The target is a bacterial HPt domain-containing protein.

Target sequence: MNQNIRNSYPAPDFTLLKEMAEGDHDFFMEIISLFLENAPAMVTAMKDSSDNEDLDKLRFVSHKILSDLHIVGIKYAIGTVESIEKSAGIGINERDLVKLAVEMINYGIEDLKKVK

Starting antibody Fv, numbered sequentially along each chain: VH: QVQLQESGPGLVKPSETLSLTCTVSGGSISTRDYYWGWIRQPPGKGLEWIGSIIWDVLPSYNPSLKSRVTISVDTSKNQFSLKMNSMTAADTAVYYCARQEEVTDPRYGVTTVSGTDYWGQGTLVTVSS VL: QSALTQPPSVSGAPGQRVAISCTGSSAKIRKGRSFHWYQQLPRTAPKLLIYGSNKRPSGVPDRFSGSQSGTSASLVITGLQPEDEADYFCQSYRIYLPNWVFGTGTKVTVL

The two are predicted to dock like this:
């Protein structure tokens, strides 16, 4: 029997983005499209910086993507990425949390691809 | 303290590729606080943003130029570069490299760019017609 | 070309007040509500003069001020001085989106 963990990640929460867009669907979609364009590179950079013990870059990438997660509503990943950023800032590489964050953000990317 | 210096050819033939390099001194190009950008100004005209990059991971480009522009970073030399393909006479301009500050918008808690606080001296690129 | 329109020129005598408008033409400059202003002296690179619509970097005299209303911004120079003769460019940005637009530029002449 396969264990399915997909149910641990809720749908993106668009409350903030809808508030920012104020009914402008083109603006809403511009934000989603930019995130989808940039996020794969940022996820790769998070994983690579952790693998290479580059804690300054890990802290930077974590800080940068937190803003993205907040605006596109991948809220379930925010706490994990916050912990990664804080730990990197005091010299600690939370490798297991980085693996989890990559999984969470990639899941959210796939959900956002379905938005029209 | 931070200084930006453009280098590259002053003359480019039509249809060829422009390559410019910006050398950053007095600070590291690998920083979370700054974007590194290219801006151009045709003689006697206004300013046009070409593109920007932060660290070495997030290039952004002016949509009107995106199909022919690449910005890249060489962290070992503390440099970033511009390549622009298919040059025409309309691309004749002074090209500036620039530093742009990142700030957090307090209303929504998202990062954004505050403005361009350091500019290189500029380098004139002429595309012969 | 540019989505931000400025008057081509303004002039004033020393000591006078001049104002430069910067107006968005496409109306959809929603969440890009911050404007920057640059001063460009002849044959030099631009210099950041006003950021965040109304803030001055260190070293910029308080006779320069900026304001914003809706999709428009204004730069005001009081106590106009001969060294203020330059080109002035506004710039807007939209929150989160990296598409930057500069204004058409305004030449300030000191009479």
């Amino acid at each position: 029997m396969n264990q399915n963990i997909r149910n641990s990640y809720p749908a993106p929460d668009f409350t903030l983005l809808k508030e920012m867009a104020e009914g402008d669907h083109d603006f809403f979609m511009e934000i989603i499209s930019l995130f989808l364009e940039n996020a794969p590179a940022m996820v790769t950079a998070m994983k690579d910086s952790s693998d290479n013990e580059d804690l300054d870059k890990l802290r930077f990438v974590s800080h940068k993507i937190l803003s993205d997660l907040h605006i596109v509503g991948i809220k379930y990943a925010i706490g994990t990425v916050e912990s990664i950023e804080k730990s990197a800032g005091i010299g600690i590489n939370e490798r297991d949390l980085v693996k989890l964050a990559v999984e969470m953000i990639n899941y959210g990317i796939e959900d956002l691809k379905k938005v029209k | 303290q931070v200084q930006l210096q453009e280098s590259g050819p002053g003359l480019v033939k039509p249809s060829e590729t422009l390559s410019l390099t910006c050398t950053v001194s007095g600070g590291s190009i690998s920083t979370r606080d700054y974007y590194w950008g290219w801006i151009r100004q045709p003689p006697g005209k206004g300013l046009e943003w070409i593109g920007s990059i932060i660290w070495d991971v997030l290039p952004s480009y002016n949509p009107s130029l995106k199909s022919r522009v690449t910005i890249s970073v060489d962290t070992s030399k503390n440099q970033f570069s511009l390549k622009m393909n298919s040059m025409t006479a309309a691309d004749t301009a002074v090209y500036y490299c620039a530093r742009q500050e990142e700030v957090t918008d307090p209303r929504y808690g998202v990062t954004t760019v505050s403005g361009t606080d350091y500019w290189g001296q500029g380098t004139l690129v002429t595309v012969s017609s | 070309q540019s989505a931000l329109t400025q008057p081509p020129s303004v002039s004033g005598a020393p000591g006078q007040r001049v104002a430069i408008s910067c107006t968005g033409s496409s109306a959809k400059i929603r969440k890009g509500r911050s404007f920057h202003w640059y001063q460009q002296l002849p044959r030099t690179a631009p210099k950041l003069l006003i950021y965040g619509s109304n803030k001055r970097p260190s070293g910029v005299p308080d006779r320069f001020s900026g304001s914003q209303s809706g999709t428009s911004a204004s730069l005001v120079i009081t106590g106009l001085q001969p060294e203020d003769e330059a080109d002035y460019f506004c710039q807007s940005y939209r929150i989160y989106l990296p598409n930057w637009v500069f204004g058409t530029g305004t030449k300030v002449t000191v009479l």

All structures and changes in binding described here come from computation, not experiment.

## Variant 1

What does heavy-chain Y108R, in CDR-H3, do to the starting design?

Prediction: It ranks worse. Tyrosine lies against target L16 and M20; arginine keeps L16 and forms a salt bridge with target E19, but leaves M20. The charge pair apparently cannot replace the ring's hydrophobic contact.

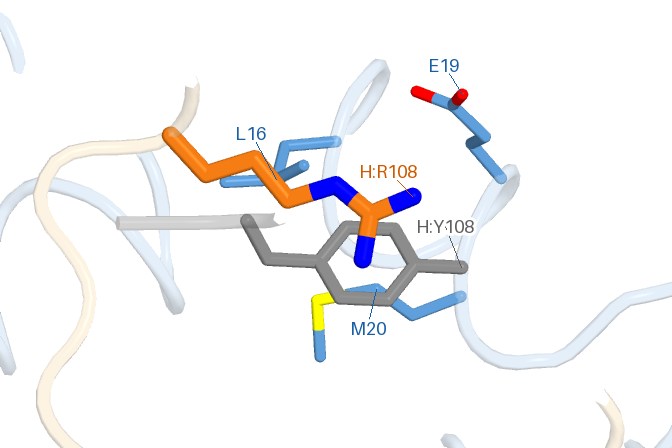
Heavy-chain Y108R near target L16, E19 and M20, with the old side chain gray, the new orange and target residues blue. Each close-up shows one of several predicted models, with close polar atoms joined by dashes; the description keeps to bonds found in a majority of the models.

## Variant 2

How does light-chain K28Y, in CDR-L1, fare?

Prediction: This variant ranks worse. Neither side chain touches the target consistently, so any effect is probably indirect. Contacts shift elsewhere, with light-chain L97 leaving target F27 and E30.

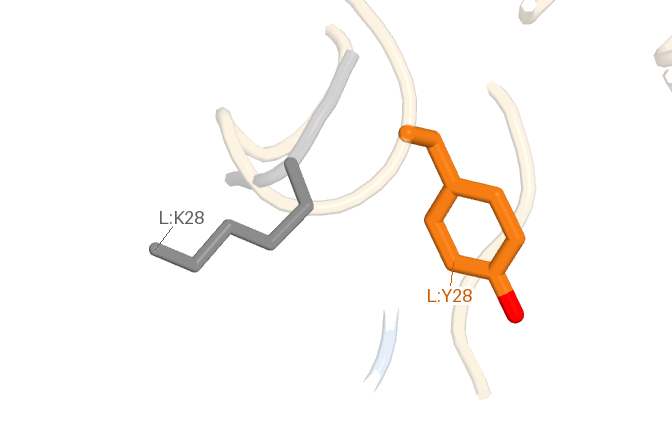
Light-chain K28Y, with the old binder superimposed on the new pose and no target residue near enough to show.

## Variant 3

What follows from light-chain I95A, in CDR-L3?

Prediction: The ranking hardly moves. Isoleucine rests on target M20, whereas alanine only grazes M20 and F27, suggesting that bulk here matters little. The starting design remains the running best.

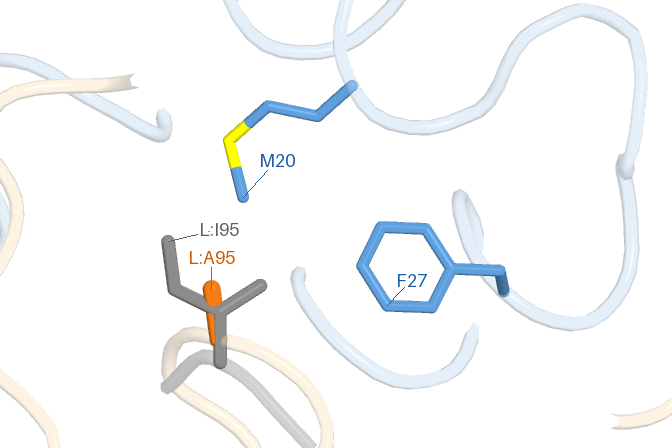
Light-chain I95A beside target M20 and F27.

## Variant 4

What if heavy-chain R32D, in CDR-H1, joins light-chain Y96W and P98S, in CDR-L3?

Prediction: Together they rank worse. Aspartate turns a like-charge encounter with target R59 into a salt bridge, and serine, like proline, merely brushes target L34. Tryptophan preserves tyrosine's packing but loses its hydrogen bond to target D68, a possible cost.

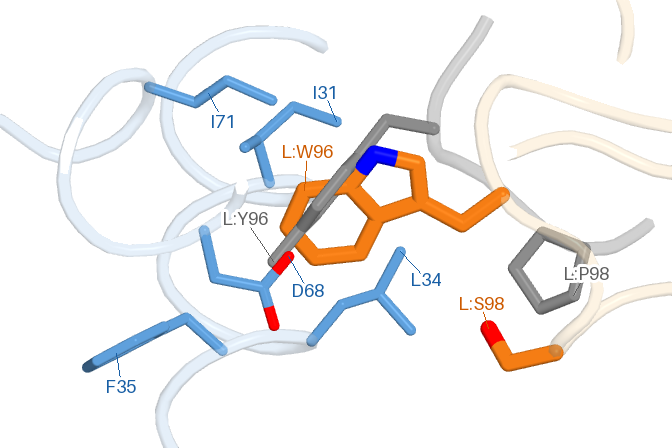
Light-chain Y96W and P98S with target I31, L34, F35, D68 and I71.

## Variant 5

How do heavy-chain R32I and the light-chain CDR-L1 replacements I29S and G32A compare?

Prediction: They rank better and become the running best. Isoleucine keeps target F60, adds H63 and removes the positive charge near R59. Neither light-chain position has a lasting contact before or after, so relieved repulsion and added packing are plausible explanations, though not isolated.

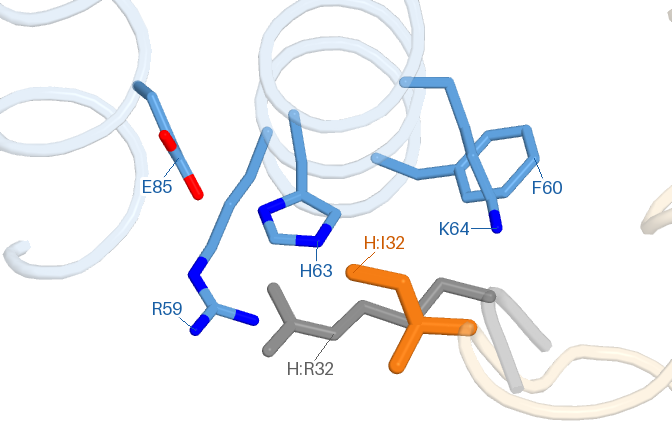
Heavy-chain R32I among target R59, F60, H63, K64 and E85.

## Variant 6

What comes of heavy-chain P59L (CDR-H2) and Y108T with light-chain L97R (CDR-L3)?

Prediction: The combination ranks far worse. Arginine abandons leucine's packing on target F27, E30 and I31 for a salt bridge with D68. Threonine gains a backbone hydrogen bond to target H70 but loses M20, while heavy-chain position 59 loses a marginal touch on target N38. Lost hydrophobic packing may outweigh the polar gains.

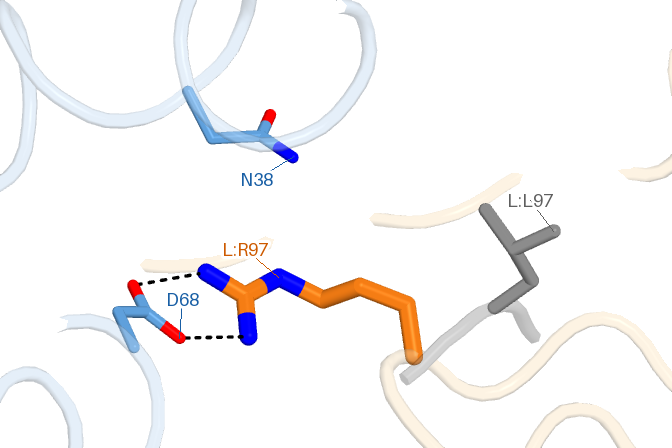
Light-chain L97R near target N38 and D68, with the old binder superimposed on the new pose.

## Variant 7

Where does light-chain W100Q, in CDR-L3, land?

Prediction: It ranks better and is carried forward. Neither residue holds a target contact, so the gain is presumably indirect. CDR-L1 rearranges: light-chain K28 and S29 engage target D24, and S29 also meets A21, while light-chain R30 loses its salt bridge to D24.

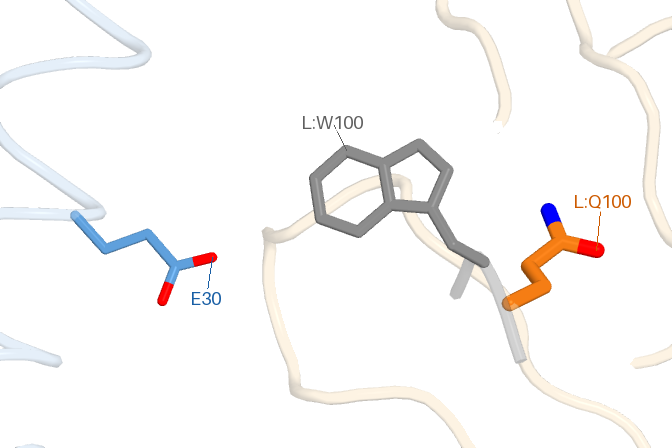
Light-chain W100Q with target E30.

## Variant 8

What happens with heavy-chain T111W (CDR-H3) plus light-chain I95M and L97S?

Prediction: This set ranks far worse. Tryptophan gives up threonine's hydrogen bonds to target S67, and serine is too small to reproduce leucine's packing on target F27, E30 and I31. Methionine retains target M20, making the other replacements likelier causes.

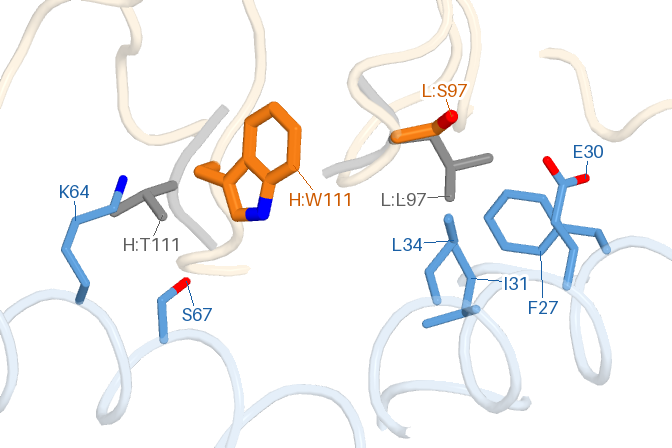
Light-chain L97S and heavy-chain T111W with target F27, E30, I31, L34, K64 and S67.

## Variant 9

What does heavy-chain I54F, in CDR-H2, change?

Prediction: It ranks about level, and the running best stands. Phenylalanine keeps target F60 and adds K64, but heavy-chain V57 loses F60, perhaps cancelling the gain.

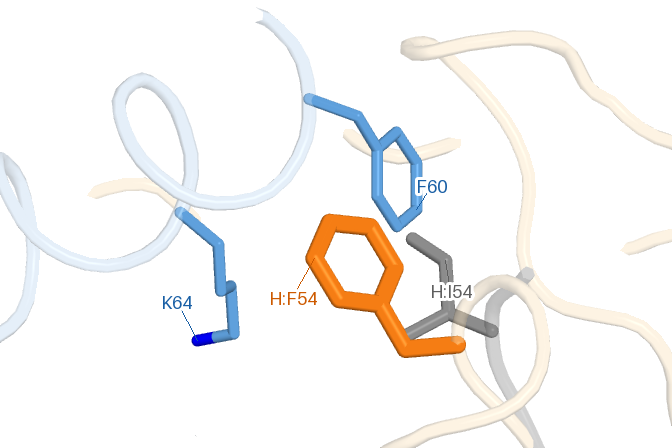
Heavy-chain I54F beside target F60 and K64.

## Variant 10

How do heavy-chain D56I (CDR-H2) and V110I (CDR-H3) fare with light-chain S29T?

Prediction: They rank worse. Heavy-chain I110 adds target M20 to the existing I71 contact, but heavy-chain I56 can only lean on target K57, where aspartate made a salt bridge. Threonine also loses serine's contacts, including hydrogen bonds to target M20 and D24. These polar losses may dominate.

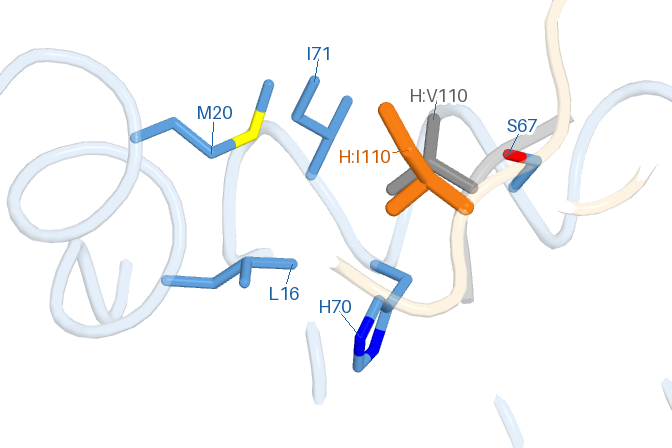
Heavy-chain V110I with target L16, M20, S67, H70 and I71.

## Variant 11

What about heavy-chain S30I (CDR-H1) and T111L with light-chain K31A (CDR-L1)?

Prediction: The variant ranks better and becomes the running best. Leucine loses threonine's side-chain hydrogen bond to target S67 but keeps the backbone one and packs against K64. Alanine trades target E22 for A21 and F27, while light-chain R30 and R94 pair with target E22 and D24, respectively. Heavy-chain position 30 stays out of contact. Snugger packing and new salt bridges may both contribute.

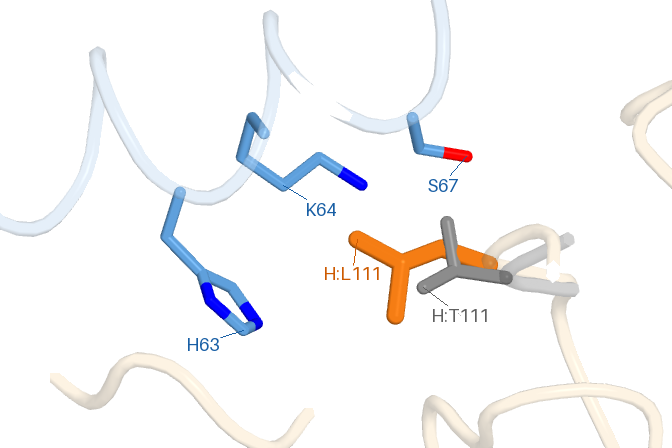
Heavy-chain T111L against target H63, K64 and S67.

## Variant 12

What is the effect of light-chain A31I, A32I and Y96F?

Prediction: The result ranks far worse. Phenylalanine retains tyrosine's packing but lacks the hydroxyl that bonds to target D68. Light-chain I31 loses target A21 and light-chain I32 loses target F27, suggesting a poorer fit for branched side chains. Either change could matter.

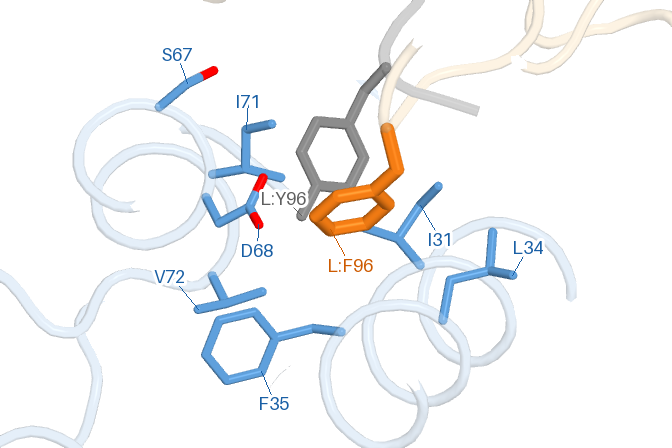
Light-chain Y96F among target I31, L34, F35, S67, D68, I71 and V72.

## Variant 13

How do heavy-chain Y35S (CDR-H1) and W55L (CDR-H2) combine with light-chain L97W?

Prediction: The ranking is essentially unchanged, so they are not kept. Serine loses tyrosine's hydrogen bond to target K64, and heavy-chain L55 retains target F60 while exchanging D56 and K57 for V61. Light-chain W97 keeps leucine's contacts and adds target L34, possibly compensating.

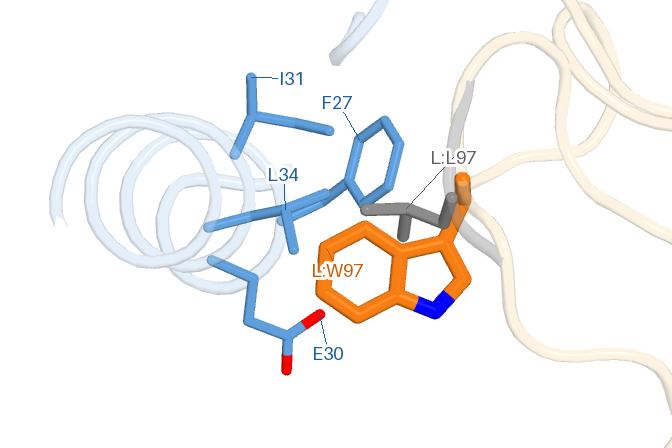
Light-chain L97W with target F27, E30, I31 and L34.

## Variant 14

What results from heavy-chain I32T and L58R (CDR-H2) with light-chain Y96P?

Prediction: These rank far worse. Threonine loses target F60 and H63, and proline loses target L34 and D68, including the hydrogen bond. Arginine leaves target N38 and forms a salt bridge with D68, which apparently cannot offset the losses.

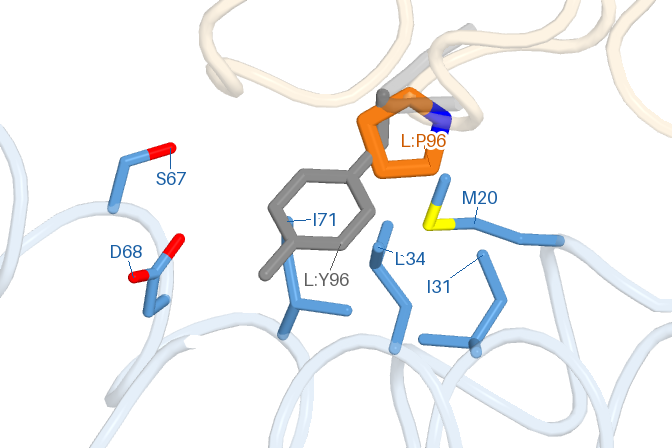
Light-chain Y96P with target M20, I31, L34, S67, D68 and I71.

## Variant 15

Where do heavy-chain D56A and V110F with light-chain Y96L stand?

Prediction: They rank far worse, and the pose moves. Phenylalanine adds target M20 and leucine reaches target F35 and K64, but the salt bridge to target K57 and hydrogen bond to D68 disappear. Extra packing seems a poor substitute for these polar links.

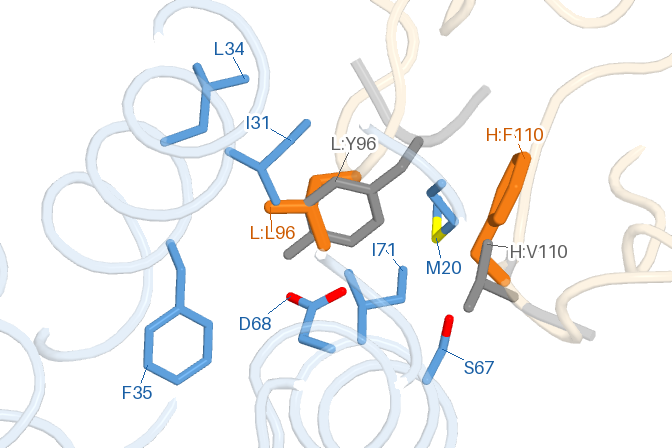
Light-chain Y96L and heavy-chain V110F with target M20, I31, L34, F35, S67, D68 and I71.

## Variant 16

What does heavy-chain I32S do alongside light-chain A31Y and Y96L?

Prediction: This combination ranks far worse. Serine keeps target F60 but loses H63, and light-chain Y31 makes neither of alanine's contacts with target A21 and F27. Leucine picks up target M20 but leaves L34 and D68. The cost cannot be assigned to a single replacement.

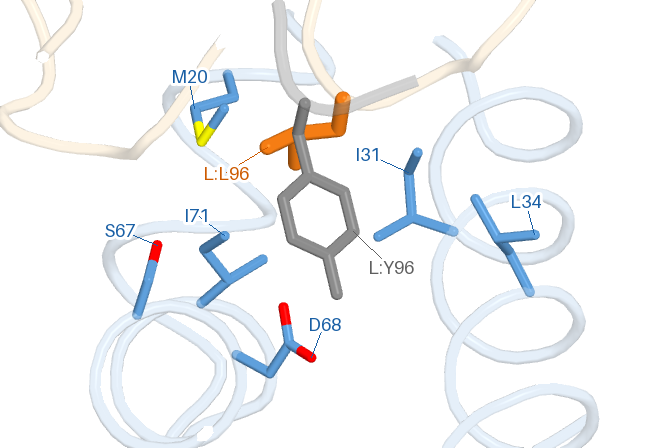
Light-chain Y96L near target M20, I31, L34, S67, D68 and I71.

## What the predictions favor

Variant 11 is the overall best, ranking far better than the start with a confidently modelled interface. It carries heavy-chain S30I, R32I and T111L, and light-chain I29S, K31A, G32A and W100Q.

Final sequence: VH: QVQLQESGPGLVKPSETLSLTCTVSGGSIITIDYYWGWIRQPPGKGLEWIGSIIWDVLPSYNPSLKSRVTISVDTSKNQFSLKMNSMTAADTAVYYCARQEEVTDPRYGVLTVSGTDYWGQGTLVTVSS VL: QSALTQPPSVSGAPGQRVAISCTGSSAKSRAARSFHWYQQLPRTAPKLLIYGSNKRPSGVPDRFSGSQSGTSASLVITGLQPEDEADYFCQSYRIYLPNQVFGTGTKVTVL

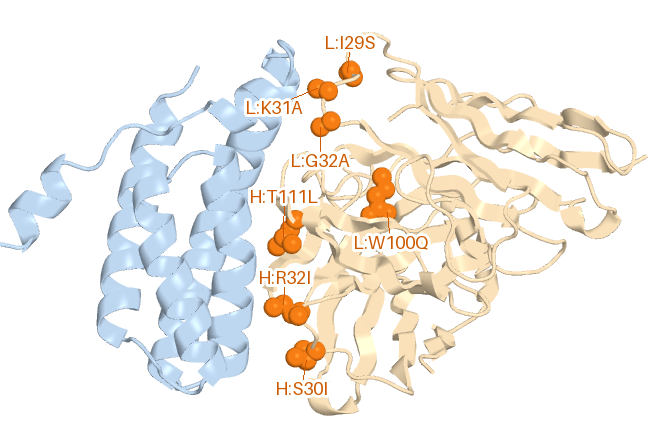
The final complex, with the target pale blue, the binder pale orange and side chains that differ from the start as orange spheres.

The predictions favor tyrosine at light-chain 96, packing on target I31, L34 and I71 while hydrogen bonding to D68. Every variant replacing it ranks worse, although none changes it alone. They also favor hydrophobic cover: leucine or possibly tryptophan at light-chain 97 against target F27 and I31, tyrosine at heavy-chain 108 against target L16 and M20, isoleucine at heavy-chain 32 against target F60 and H63, and leucine at heavy-chain 111 against target K64 and S67.

Small side chains appear to suit light-chain 31 and 32, beside target F27. Around this packing, the best design pairs heavy-chain D56 and E102 with target K57 and K64, and light-chain R30 and R94 with target E22, D24 and E30.

The predictions discourage trading hydrophobic packing for a new salt bridge, dropping the polar links to target D68 and K57, and placing tryptophan at heavy-chain 111.